# Mutating a minibinder against a Pseudovibrio DUF4174 protein

The target was a DUF4174 domain-containing protein from Pseudovibrio.

Target sequence: MPSKRTASWMIGLSALAVFATSSAVYADLSEFQWKNRLLLVFDDSKDAALLRTQRKIYDENQAEMKERNLLFFEVAKDRARVIGKPAPEMDAAKLRSLVSVESQEKQVVLIGKDGGVKHRREGVIEAPDLFAIIDAMPMRQIEMRSNDEIK

Starting binder: QSLIDSNLFLIQLLIDKIRKNNKGSKLAKEMIKLIKEIAKEWKDKFLKVKSLEELSEVLPSFFDDLKKKIKKQDNGEEKLKILKKEIKNIDS

Modelled complex:
Amino acid sequence: MPSKRTASWMIGLSALAVFATSSAVYADLSEFQWKNRLLLVFDDSKDAALLRTQRKIYDENQAEMKERNLLFFEVAKDRARVIGKPAPEMDAAKLRSLVSVESQEKQVVLIGKDGGVKHRREGVIEAPDLFAIIDAMPMRQIEMRSNDEIK
Amino acid sequence: QSLIDSNLFLIQLLIDKIRKNNKGSKLAKEMIKLIKEIAKEWKDKFLKVKSLEELSEVLPSFFDDLKKKIKKQDNGEEKLKILKKEIKNIDS
């Protein structure tokens, strides 16, 4: 058993490590698997029209997005962030590698709760189309049945 | 009760994906047998799940246990590649 002095030092070091590891967690999508669906939007253009338009759709439909556990990821050039998370910064190059999106490509990529790519498109996905795609997923069907049975 | 059915549904989807995408090969049959055995071992933990949020916290541990045990089987590395692919294909 470690001494009380050793345990006190380890507790203090653990607090510092937790703070540092919290800052680094944003480079990995595994924390979202089985919890969230992810909408990744890639737009390097100066006007960022795809990002702005898709973000407006996301923001205008917050209740429906939250019901589907959908998170929004903005990826522009070397910067990436998760909308609605306290520490939103992420590794843009890693995201591009994970879903095979090159620099200067415009894409919207939908990732399911299993971590697999379910849909991709070079332009805006309108809310009705996005919801139809998600609601056809087997896990979404389970969620909707489970919610009805709980009522 | 419906959450218990949801656990069975996801495991059955995985089994069906492995069977269909690997043409019922010997590797697939051995993997499916082990998946069923591990699901039985985890039954009590799944029975304690009371929400979809709690299920999302249990599933990573279940799949990690499954990956470790499959890796130990004959042809474990090839089976593990199949498993990782089919896990991401459950919701298709």
């Amino acid at each position: 058993m470690p001494s009380k002095r050793t345990a006190s030092w380890m507790i203090g070091l653990s607090a510092l490590a937790v703070f540092a590891t919290s800052s680094a967690v944003y480079a990995d999508l595994s924390e979202f698997q089985w919890k969230n669906r992810l909408l990744l939007v890639f737009d390097d253009s100066k006007d960022a029209a795809l990002l702005r338009t898709q973000r407006k759709i996301y923001d205008e439909n917050q209740a429906e997005m939250k019901e589907r556990n959908l998170l929004f990821f903005e990826v522009a050039k070397d910067r990436a962030r998760v909308i609605g998370k306290p520490a939103p910064e992420m590794d843009a190059a890693k995201l591009r590698s994970l879903v095979s999106v090159e620099s200067q490509e415009k894409q919207v990529v939908l990732i399911g709760k299993d971590g697999g790519v379910k849909h991709r498109r070079e332009g805006v996905i309108e809310a009705p189309d996005l919801f139809a795609i998600i609601d056809a997923m087997p896990m979404r069907q389970i969620e909707m049945r489970s919610n009805d049975e709980i009522k | 009760q419906s959450l218990i059915d949801s656990n069975l549904f996801l495991i059955q989807l995985l089994i069906d994906k492995i069977r269909k995408n690997n043409k019922g090969s010997k590797l697939a049959k051995e993997m499916i047998k082990l998946i069923k055995e591990i699901a039985k071992e985890w039954k009590d933990k799944f029975l304690k799940v009371k929400s979809l949020e709690e299920l999302s916290e249990v599933l990573p541990s279940f799949f990690d246990d499954l990956k470790k045990k499959i890796k130990k089987q004959d042809n474990g590395e090839e089976k593990l590649k199949i498993l990782k692919k089919e896990i991401k294909n459950i919701d298709s």

Nothing here was measured: all structures and effects on binding are predictions.

## F9M and N89E

The binder's F9, in helix 1, packed against the target's I142, while N89, in helix 4, only grazed the target's D114 and K118. Together, F9M and N89E made predicted binding weaker, and the starting design remained the running best.

M9 still reached I142, but E89 grazed only D114, and the binder's K88 lost its packing on the target's G115. A carboxylate near the acidic D114 may have been unfavorable, or methionine a poorer cover for I142; the pair did not separate these effects.

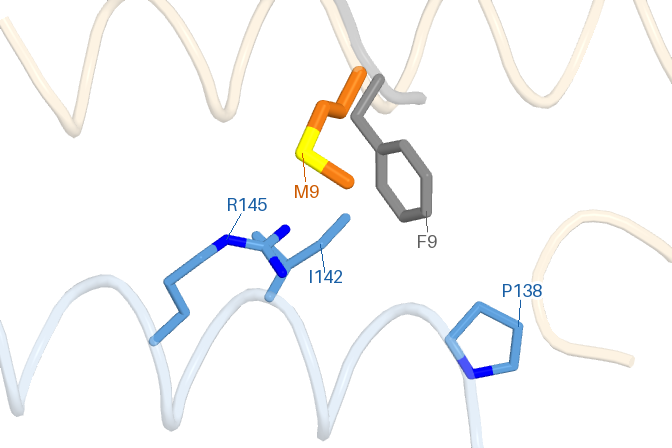
F9M near the target's P138, I142 and R145, with the old side chain gray, the new one orange and target residues blue. Only one of the repeated predictions is pictured each time, with dashes for its possible hydrogen bonds; only those that persist from model to model count as bonds in the text.

## L52Y and I87N

The binder's L52, in helix 3, rested on the target's E143, and I87, in helix 4, packed on W34, a tryptophan in a target loop. The L52Y/I87N form was predicted to grip the target far less tightly and was dropped.

The mutant had no reliable bound structure, so its contacts could not be read. Asparagine put a polar amide where a hydrocarbon side chain had met the indole ring, a plausible cost, though the larger tyrosine may also have contributed.

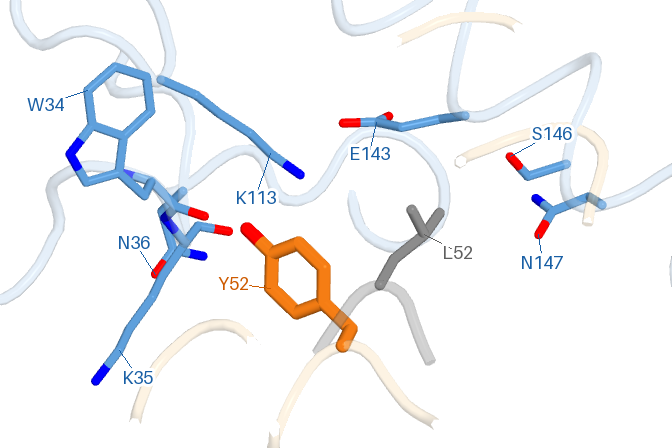
L52Y, laid onto the earlier pose, near the target's K113, E143 and S146.

## L59F and N89D

The binder's L59, in helix 3, also packed on the target's W34, whereas N89 lay at the fringe of the interface. Here L59F with N89D sharply lowered predicted binding, and neither was kept.

No convincing complex emerged. Phenylalanine is hydrophobic like leucine, but its rigid ring may not have fitted the same space. Aspartate also brought negative charge near the target's D114.

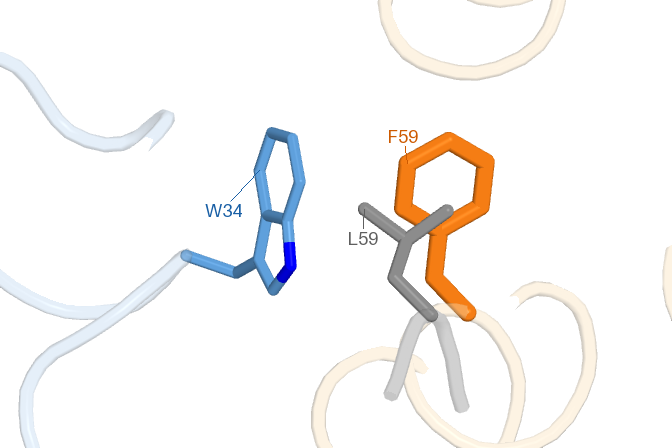
L59F, laid onto the earlier pose, beside the target's W34.

## L3S and I90R

Near the binder's N-terminus, L3 brushed the target's S146. At the end of helix 4, I90 made a backbone hydrogen bond to the target's D114. Carrying L3S and I90R, the binder fell far short of the running best in modelled binding.

Its position on the target was uncertain. Arginine retains the backbone atoms needed for that bond, so any harm from it probably came through its long, charged side chain disturbing nearby packing. L3S could have shared the blame.

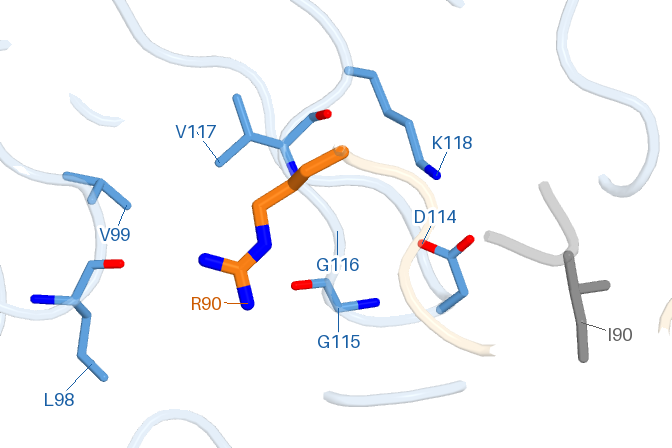
I90R, laid onto the earlier pose, near the target's D114, G115, G116 and K118.

## S6E and L52F

The binder's S6, in helix 1, made only glancing contact with the target's I142 and S146, and L52 packed on its E143. The binder bearing S6E and L52F was expected to engage the target about as tightly as the running best, which stayed in place.

E6 packed on I142, formed a salt bridge with the target's R145 and hydrogen-bonded to S146. F52 lay against the target's K113, M139 and E143. These added contacts brought no clear gain, perhaps because exposed polar pairs barely repay the cost of shedding water. The tolerance of a ring at 52 also cast some suspicion on I87N in the earlier L52Y/I87N mutant.

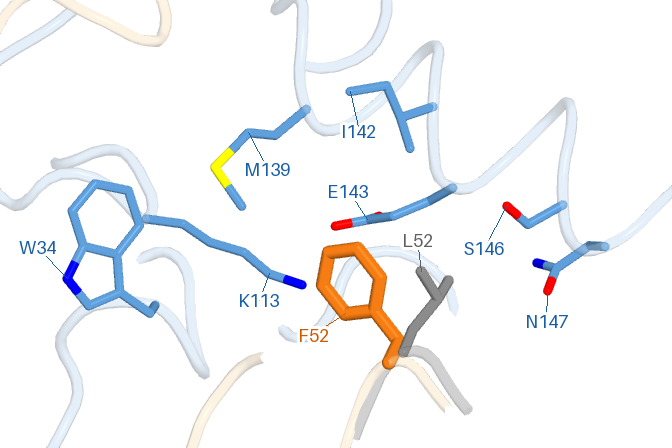
L52F among the target's K113, M139, I142 and E143.

## F9Y and L59S

The binder's F9 packed on the target's I142, and L59 on its W34. F9Y with L59S made computed binding much weaker, so both were discarded.

No dependable pose was found. Serine would leave much of leucine's space empty, suggesting, together with L59F, that size matters at 59. The added hydroxyl of Y9 remained another possible cause.

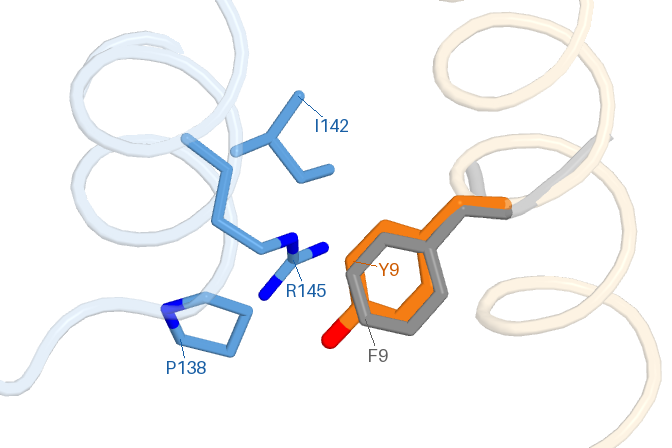
F9Y, laid onto the earlier pose, near the target's P138, I142 and R145.

## L10Y and N89T

The binder's L10, in helix 1, sat against M139 and I142, a hydrophobic patch on a target helix; N89 scarcely met the target. The L10Y/N89T form was predicted to hold the target far more loosely and went no further.

It could not be placed with confidence. Tyrosine may have been too bulky for the patch. However, every mutant altering N89 had fared worse, so that peripheral residue could not be assumed to be unimportant.

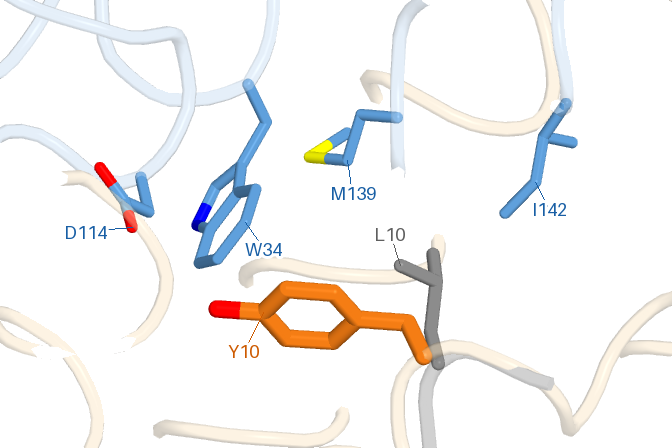
L10Y, laid onto the earlier pose, near the target's W34, M139 and I142.

## P60E and D91G

The binder's P60, in helix 3, packed on the target's W34. D91, in the binder's C-terminal tail, packed on the target's D114, M137 and M139, bonded to D114 through its own backbone, and hydrogen-bonded to the backbone of M139. Here P60E and D91G greatly lowered expected binding and were rejected.

The model gave no trustworthy complex. Glycine would remove the side chain that seemed to anchor the tail and make the backbone more flexible, although a charge beside W34 might also have hurt.

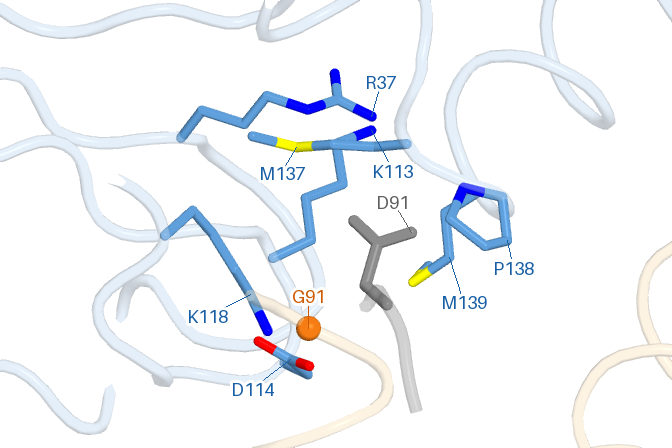
D91G, laid onto the earlier pose, near the target's D114, M137 and M139.

## E57D and P60S

In the binder's helix 3, E57 just reached the target's K35, and P60 lay against its W34. With E57D and P60S, the binder outperformed the running best in predicted binding and took its place.

D57 and S60 touched K35 and W34, respectively, only lightly; the gains appeared elsewhere. The binder's S56 gave up packing on K35 but hydrogen-bonded to the backbone of W34, its L13 met the target's P138, and its K88 packed on the target's G116. Removing a proline, which cannot donate a helical hydrogen bond, may have let helix 3 settle differently, but neither mutation was tested alone.

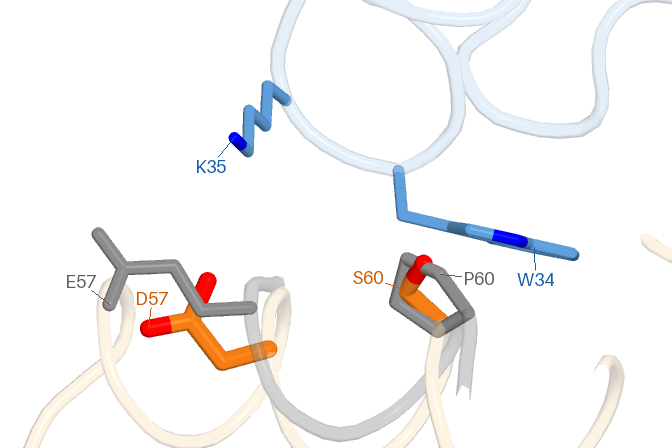
P60S and E57D beside the target's W34 and K35.

## I87H and D91Y

In the new running best, I87 still packed on the target's W34, and D91 still tied the tail to the target's D114, M137 and M139. The binder bearing I87H and D91Y was predicted to engage the target far less tightly and was set aside.

No credible binding mode remained. Histidine brought a polar ring against W34, and tyrosine replaced a compact hydrogen-bond acceptor with a bulky aromatic group. Either could have been disruptive.

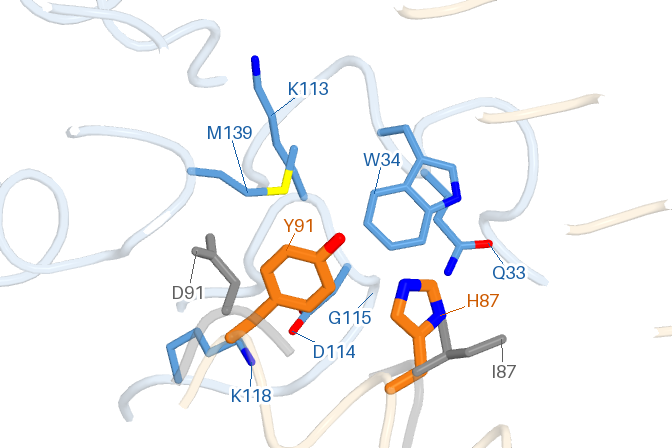
D91Y and I87H, laid onto the earlier pose, near the target's W34, D114 and M139.

## L59K and S92F

The binder's L59 leaned on the target's W34, and its last residue, S92, hydrogen-bonded to K118 on a target strand. L59K with S92F made modelled binding far weaker, leaving the running best unchanged.

The bound arrangement was unresolved. Lysine would bring charge into a hydrophobic contact, and phenylalanine has no hydroxyl to offer K118. Larger, smaller and charged replacements for L59 had all fared badly, which suggested a close fit for leucine, though each came with another mutation.

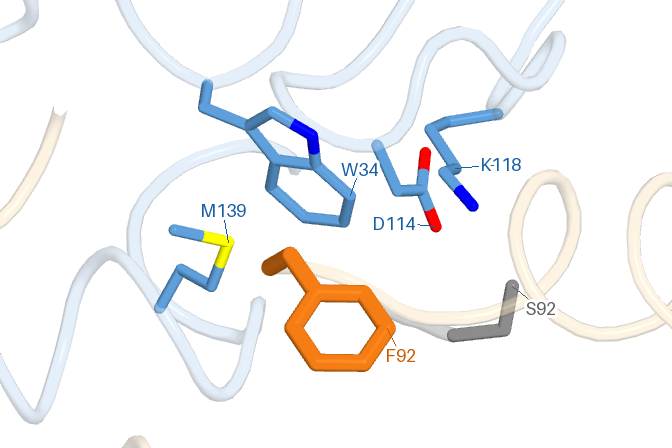
S92F, laid onto the earlier pose, near the target's D114 and K118.

## L3N and D57V

The binder's L3 by now packed on the target's S146, while D57 lightly touched its K35. The L3N/D57V form gripped the target less tightly in the prediction and was not adopted.

N3 kept the packing and added a hydrogen bond to S146, but V57 had no lasting contact with the target. Losing the negative charge near K35 may have outweighed the new bond; valine is also a modest helix former.

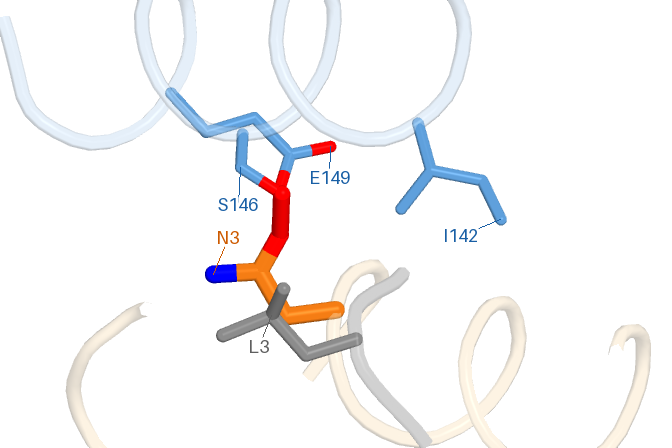
L3N near the target's I142, S146 and E149.

## K50M and I87K

The binder's K50, in a loop, had no persistent target contact, whereas I87 packed on the target's W34. Here K50M and I87K steeply lowered computed binding, and both were left behind.

No pose could be trusted. Because K50 lay outside the interface, I87K was the likelier cause. Asparagine, histidine and lysine at 87 had each accompanied a large loss, consistent with a need for nonpolar packing there.

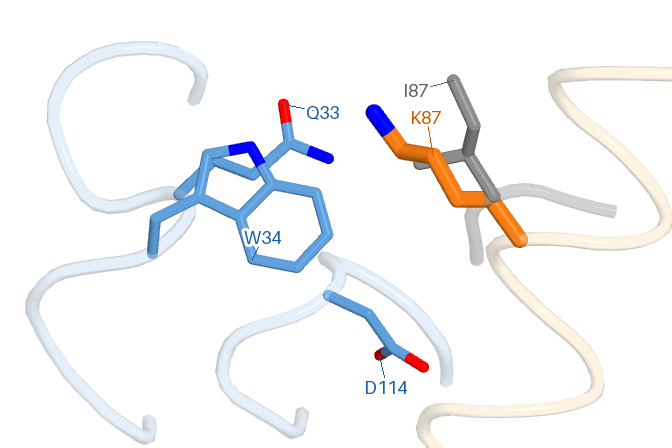
I87K, laid onto the earlier pose, near the target's Q33, W34 and D114.

## I90A and D91K

The binder's I90 and D91 both made backbone hydrogen bonds to the target's D114, and D91 also engaged its M137 and M139. Carrying I90A and D91K, the binder badly underperformed the running best in expected binding and was discarded.

Again there was no well-defined complex. Lysine might seem suited to the acidic D114, but its side chain cannot accept a hydrogen bond from the M139 backbone, as aspartate presumably did. Loss of that bond would fit the glycine and tyrosine mutants too, although the smaller A90 may also have loosened packing.

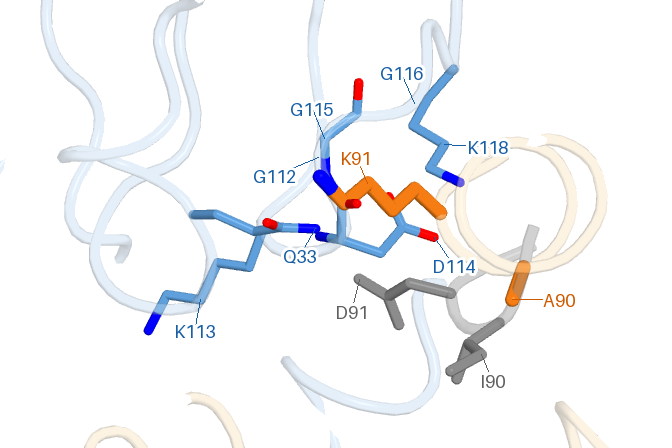
D91K and I90A, laid onto the earlier pose, near the target's K113, D114 and K118.

## N7G and S56G

The binder's N7, in helix 1, made no stable target contact. S56, in helix 3, packed on the target's W34 and hydrogen-bonded to its backbone. The binder bearing N7G and S56G was predicted to engage the target more tightly and became the running best.

G7 stayed clear of the target, and G56 only skimmed W34 and K35, but the binder's D57 now formed a salt bridge with K35. Removing the serine side chain may have let these charges approach. The contacts offered no role for N7G, and its share was not isolated.

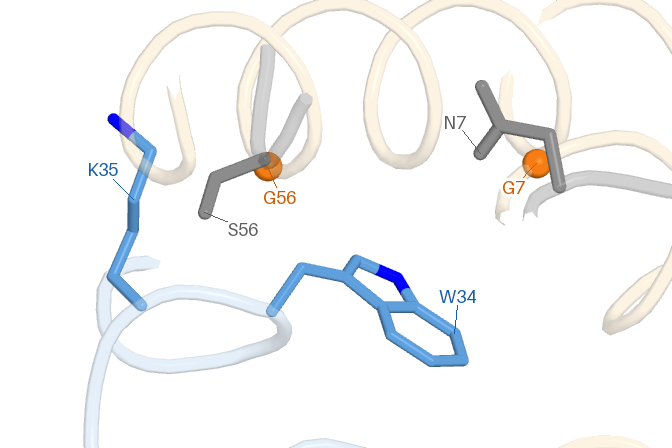
S56G and N7G, shown with the target's W34 and K35.

## The final design

The best design overall carried N7G, S56G, E57D and P60S. Its predicted binding was far better than that of the start, and its interface was modelled with confidence.

Final binder: QSLIDSGLFLIQLLIDKIRKNNKGSKLAKEMIKLIKEIAKEWKDKFLKVKSLEELGDVLSSFFDDLKKKIKKQDNGEEKLKILKKEIKNIDS

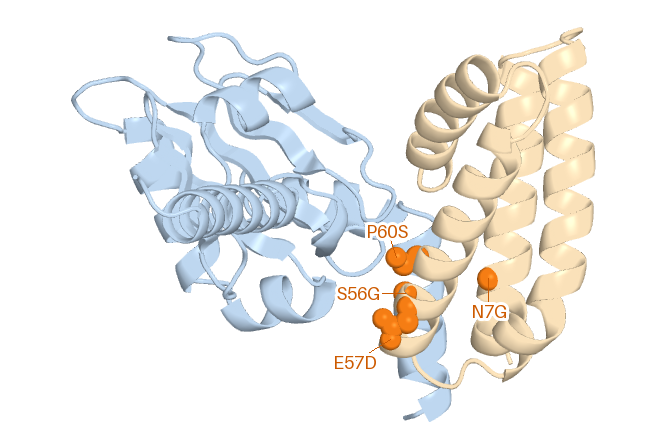
The final complex, with the target pale blue, the binder pale orange and side chains that differ from the start as orange spheres.

## What this target wants from a binder

The predictions favor a hydrophobic cradle for the target's W34, made by the binder's L59, F63, I87 and I90, and nonpolar cover for the target's P138, M139 and I142 from the binder's L10 and L13. They also favor keeping the binder's C-terminal end intact: K88 and I90 for backbone bonds to the target's K118 and D114, aspartate at 91 for the M139 backbone, and serine at 92 for K118. In helix 3, they favor small residues at 56 and 60 and an aspartate at 57 facing the target's K35, while 52 can take leucine or phenylalanine against the target's E143.

They disfavor polar or charged residues at binder positions 59 and 87, bulky rings at 10 and 59, and replacing D91, and they suggest caution at 89 and 90. Extra polar contacts from positions 3 and 6 brought no net predicted gain. Since all mutations came in pairs, these preferences are best supported where several different replacements pointed the same way.